User: The target is the N-terminal SAM-like domain of a Pseudomonas phage integrase: MSDSLQEIAGYVAEKYLVDVAPTKKPATQKDNVREMKNLMAFFDDPPAPLETIQPLHVRQYLTWCKAAPVRANREKALLSAIWNFARDIGCTALANPCV

The starting design is an 83-residue minibinder: GPGGGALSERLRRAAMALLAHQYAEMRRERGRLPQDRRVERLLRRIEALLERPPSDAVFDEFDRLVSEAWDVLDEISEEQEAA

Computed backbone of the complex, before any changes:
């Protein structure tokens, strides 16, 4: 059971903003800040292990954001990128819930 | 709160660091271009936001100003290359 700070959604999101986001185009960096705040308000409030995020929760997020579907789908893509990053750095071996 | 929101505070600080990085990129681009009053005004406002404590209000205002600043910088760059 992984309950350390380095394996919760907020921690991985932080590392993504530090290590990955600066390598993106300026417009993407700006969007990532806004998108990350929206994602973490749903998935990391209260802080939660990555393993608690299942495909059904991704679907719940899209339903919750139905008034802004384009934004929500871009946020899902960011969550997918965060998950793949988490796998790349060894924070989880679990399948990406966005696929 | 601070004890219960320690990770959230760390995320907010990381977001501010990323915004500071973007500010630095804008300053580098500005240095390649002719001086422009719109750019100087926007960069001063962005700098002022970076000096404030992280908050949703700061992030929202940053998003607006950054979009406008890059649009103006791109416009000036295109005008310079067309000359």

Where do they meet?

Expert: Binder helices 1 and 3 lie against a mostly helical target surface running from about G10 to A41. All structures and binding outcomes here are predictions from modeled complexes, not measurements. Each step is compared with the baseline, the best design so far.

User: Does D56A weaken the interaction?

Expert: Yes, it is predicted to. Binder D56, on helix 3, forms a salt bridge with target K37. Alanine cannot pair with lysine, which may explain the loss, though the variant's placement is too uncertain to tell.

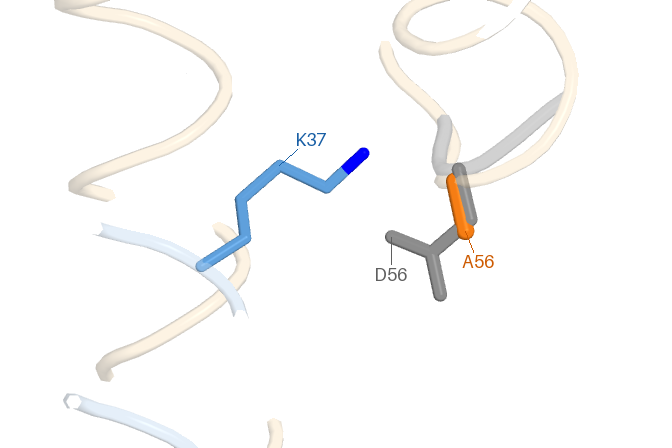
D56A beside target K37, overlaid on the earlier pose, with the old side chain gray, the new orange and target residues blue. In every panel, a dashed line is a polar contact in that particular model; the text follows the consensus of the predictions, so the two can differ.

User: Should I expect L11K to leave binding intact, or change it?

Expert: Expect a large change for the worse. Binder L11, on helix 1, rests against target A13, M36 and M40. With lysine, no reliable binding arrangement emerges, probably because burying a charge in this nonpolar patch is costly.

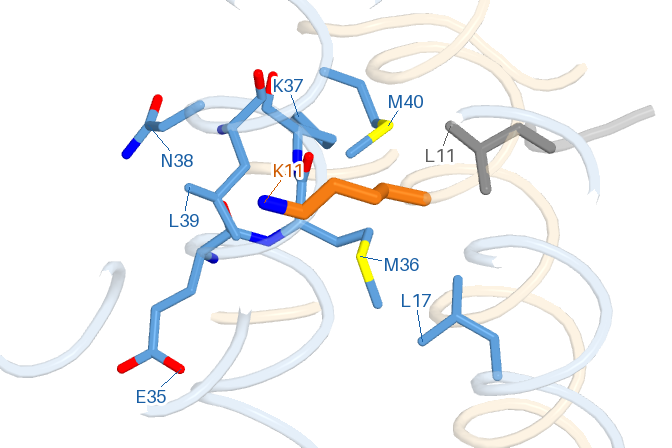
L11K overlaid on the earlier pose, near target M36, K37 and M40.

User: Would L18A be a stronger or a weaker candidate?

Expert: Much weaker, the prediction suggests. Binder L18, further along helix 1, fills the space between target A21, P22, Q29 and V33. Alanine is likely too short to span it, and the variant finds no convincing fit.

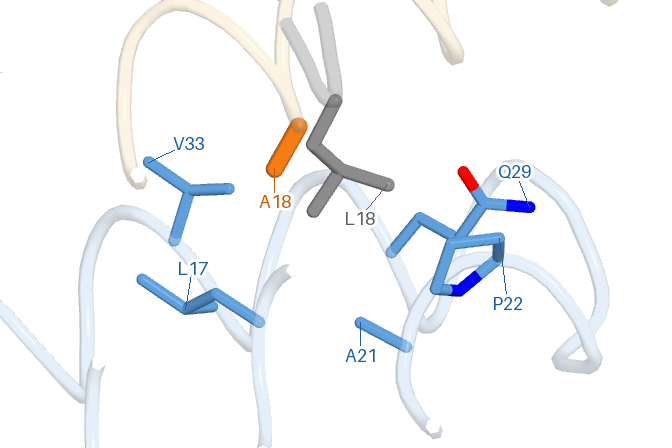
L18A with target L17, A21, P22, Q29 and V33.

User: Should I prioritize L11I/H21R/Q35H/D56P?

Expert: No, predicted binding falls. The mutations alter the binder's L11 anchor, its H21 contact with target P22 and its D56 salt bridge; binder Q35 sits in a loop without lasting target contact. Isoleucine branches differently from leucine, and proline lacks aspartate's charge, but with the pose uncertain, no single mutation can be blamed.

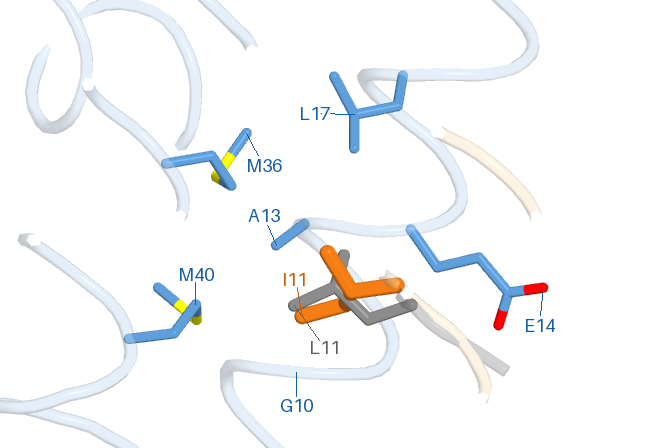
L11I near target A13, M36 and M40.

User: Does A15I weaken the interaction?

Expert: No, the modeled interaction tightens, and this becomes the baseline. Binder A15, on helix 1, only grazes target L17 and V33, whereas isoleucine presses against V33 and K37, apparently filling spare room. The binder also shifts: its L7 moves from target G10 to K37, and its Q22 loses a hydrogen bond to the target P26 backbone.

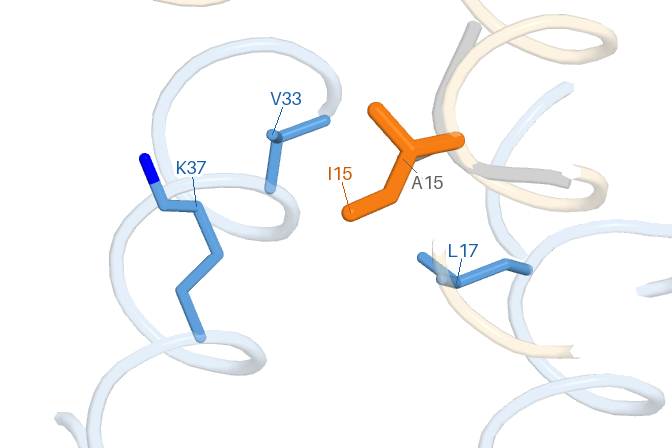
A15I with target L17, V33 and K37.

User: Should I expect L11M/I15F/H21Q/W70F to change binding?

Expert: Yes, it is predicted to get far worse. Binder L11 and I15 supply nonpolar packing, H21 hydrogen-bonds to the target P22 backbone, and W70 leans on target P26. The replacements keep broadly similar chemistry but differ in shape. Poor fit is plausible, though no dependable pose shows where.

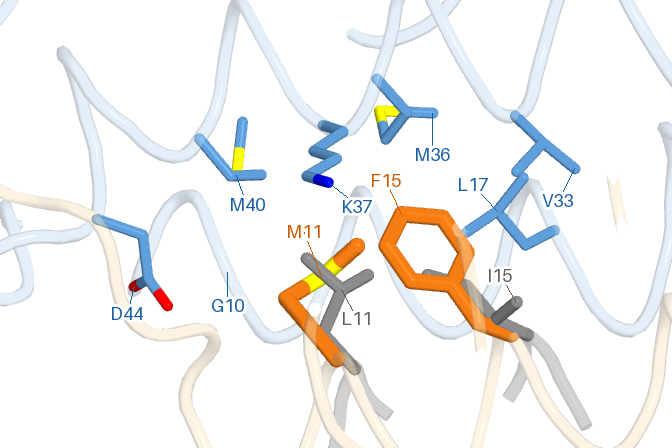
L11M and I15F near target L17, V33, K37 and M40.

User: Would A14E/Q22K/D56E/F59L be stronger or weaker?

Expert: Far weaker, by prediction, with no clear docking. In the baseline, binder A14 sits against target E14 and L17, binder Q22 against target Q29, and binder D56 and F59 against target K37. Putting glutamate beside the target's own glutamate could be repulsive, but the other mutations may contribute.

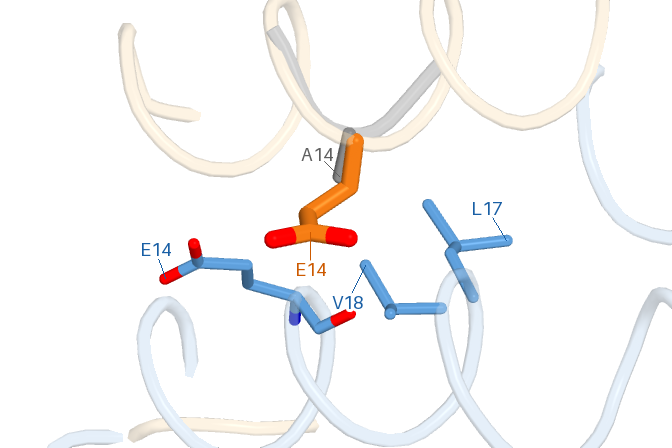
A14E overlaid on the earlier pose, with target E14, L17 and V18.

User: Should I prioritize P2K?

Expert: There is no particular reason to; predicted binding is about the same, so the baseline stays. In the binder's N-terminal loop, proline brushes target D45 and lysine brushes A41, F42 and D45. The binder G5 backbone gains a hydrogen bond to target D45, with no evident benefit.

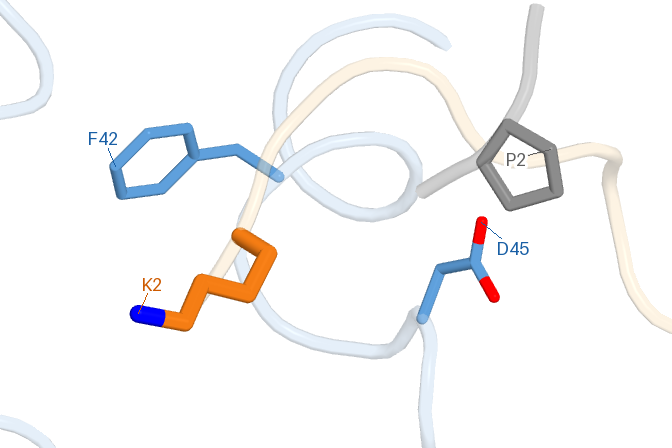
P2K with target F42 and D45, the old binder overlaid on the new pose.

User: Does P2M/A6V/L7M/S8N weaken the interaction?

Expert: Yes, in the prediction it does. All lie in that same loop. Binder positions 2 and 6 lose faint contacts with target D45, while position 8 still skims target D44. Binder L7 lies against target K37 and methionine does not, making it a suspect, though it is not tested alone.

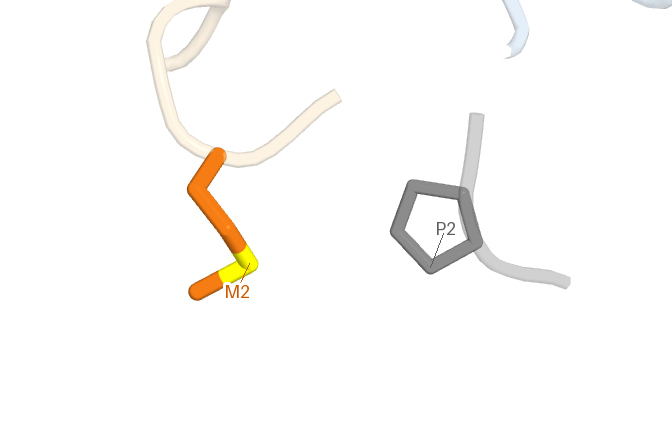
P2M, the old binder overlaid on the new pose, with no target residue close enough to draw.

User: Should I expect R10H/I15T/V66D/S67W to leave binding intact?

Expert: No, expect it to worsen greatly. Binder R10 forms a salt bridge with target E14, I15 covers target V33, and S67 hydrogen-bonds to target K30, which binder V66 just reaches. Histidine is mostly uncharged, threonine smaller and more polar, and tryptophan bulky. Any of the mutations might matter, and the variant cannot be placed reliably.

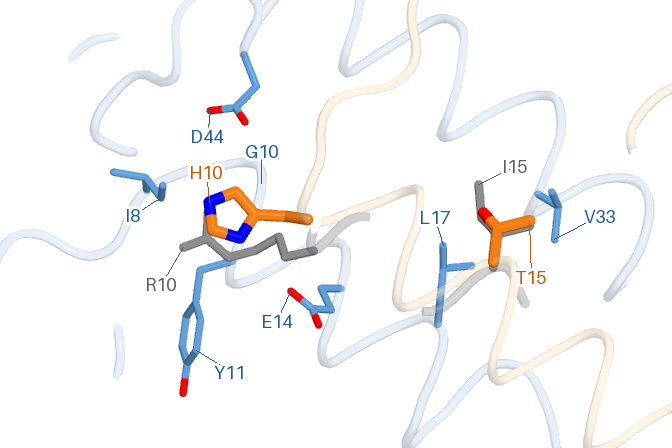
R10H and I15T near target E14, L17 and V33.

User: Would E25N be stronger or weaker?

Expert: Weaker, the model suggests. Binder E25, on helix 1, lies at the fringe of target P22, P26 and Q29; asparagine makes no lasting contact. Binder Q22 gains a hydrogen bond to target Q29, but binder D63 and S67 lose their polar links to target K30, so the effect may be indirect.

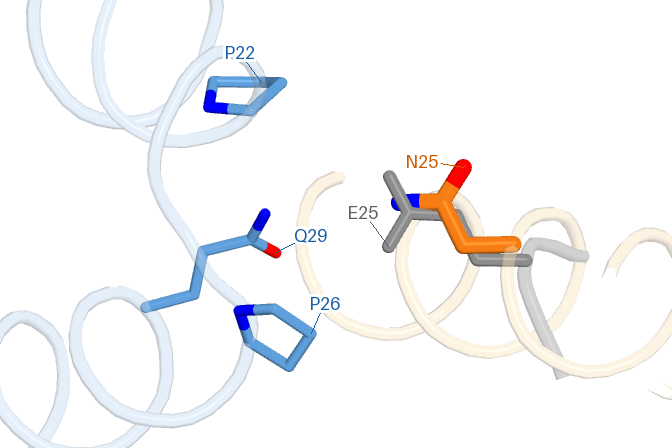
E25N with target P22, P26 and Q29.

User: Should I prioritize Q22R?

Expert: Yes, predicted binding rises, and it joins A15I in the baseline. Glutamine at this helix 1 position rests on target Q29. The longer arginine also reaches target K30 and hydrogen-bonds to the P26 backbone, which probably helps. Binder D56 loses its salt bridge to target K37, so that pairing appears dispensable here.

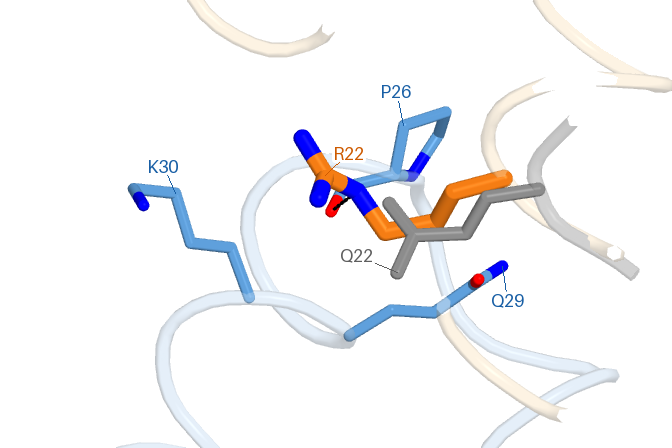
Q22R with target P26, Q29 and K30.

User: Does D74I weaken the interaction?

Expert: No, it is predicted to tighten it, and is carried forward. Binder D74, on helix 3, has no stable target contact. Isoleucine settles onto target P26, A27 and K30, a surface that seems to suit a nonpolar side chain. The binder shifts, bringing its L7 onto target M40 and its H21 away from target P22.

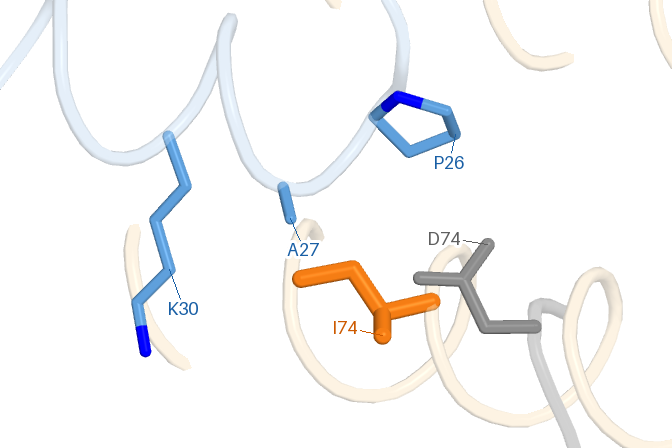
D74I with target P26, A27 and K30, the old binder overlaid on the new pose.

User: Should I expect R22Q to change binding now?

Expert: Yes, the prediction is far worse. In this baseline, binder R22 hydrogen-bonds to the target K24 backbone and lies along P26 and Q29. Glutamine holds only Q29, albeit with a hydrogen bond, and the binder slides, its L11 leaving target A13. Arginine's reach again seems to matter.

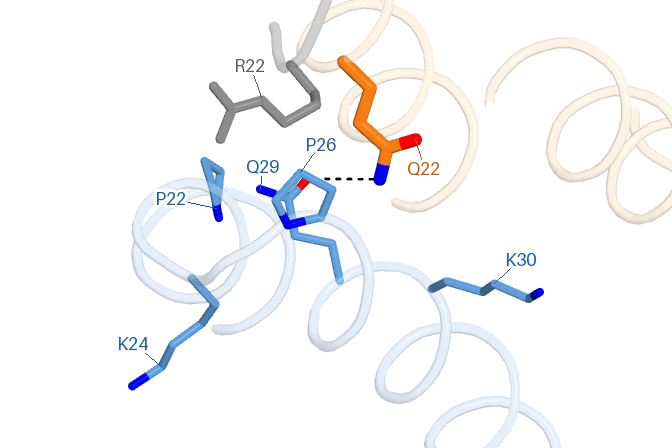
R22Q with target K24, P26 and Q29.

User: Would L19F/H21R/W70Y/S77Q be stronger or weaker?

Expert: Stronger, according to the prediction, so the whole set enters the baseline. Binder Y70 keeps tryptophan's packing on target P26, Q29 and K30 and adds a hydrogen bond to Q29. Binder R21 meets target P22 more fully than histidine. Binder position 77 stays on target P26, and position 19 has no regular contact either way. The hydrogen bond and firmer packing may help, but individual credit cannot be assigned.

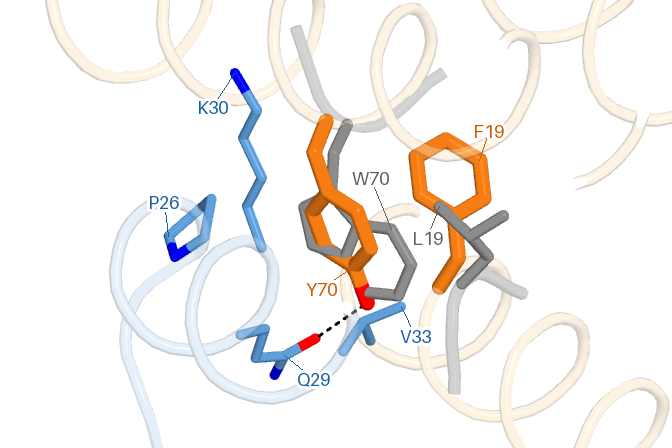
W70Y and L19F with target P26, Q29, K30 and V33.

User: Should I prioritize A14D?

Expert: No, predicted binding falls sharply, leaving no trustworthy pose. Binder A14 nestles against target L17, close to target E14. Aspartate probably crowds a nonpolar contact and brings like charges together, consistent with the earlier set containing A14E.

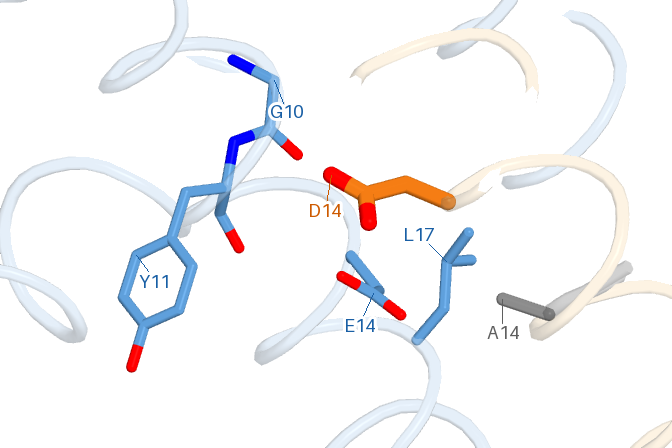
A14D overlaid on the earlier pose, with target G10, Y11, E14 and L17.

User: Which design comes out best overall?

Expert: The one carrying A15I/L19F/H21R/Q22R/W70Y/D74I/S77Q, which has a confidently modeled interface and is predicted to bind far better than the start: GPGGGALSERLRRAIMALFARRYAEMRRERGRLPQDRRVERLLRRIEALLERPPSDAVFDEFDRLVSEAYDVLIEIQEEQEAA

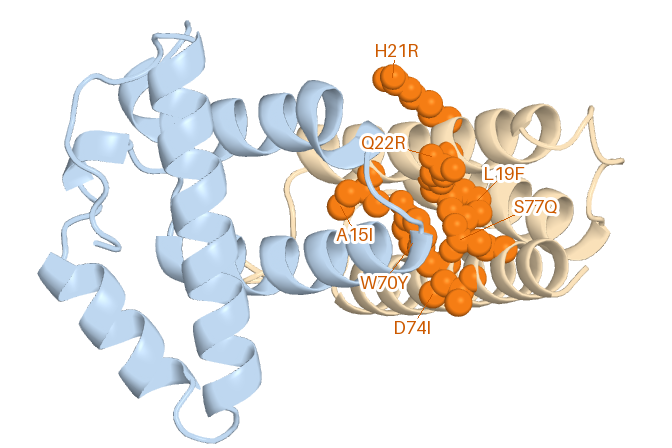
The final complex, target pale blue and binder pale orange, with side chains that differ from the start as orange spheres.

User: What does this target want from a binder?

Expert: The predictions favor a closely fitted nonpolar face on binder helix 1: leucine at 11 against target A13 and M40, a small alanine at 14 against L17, isoleucine at 15 against V33, and leucine at 18 against A21, P22 and Q29.

Around target P26, they favor a long arginine at binder position 22 and a nonpolar isoleucine at 74. An aromatic side chain at binder position 70 adds packing, with tyrosine also hydrogen-bonding to target Q29. Complementary charges flank the core, although these pairs are not tested individually: binder R10 with target E14, binder D63 with target K37, and binder D71 with target K30.

They argue against lysine at binder position 11, acids at 14, shrinking 18, returning 22 to glutamine and replacing E25 with asparagine.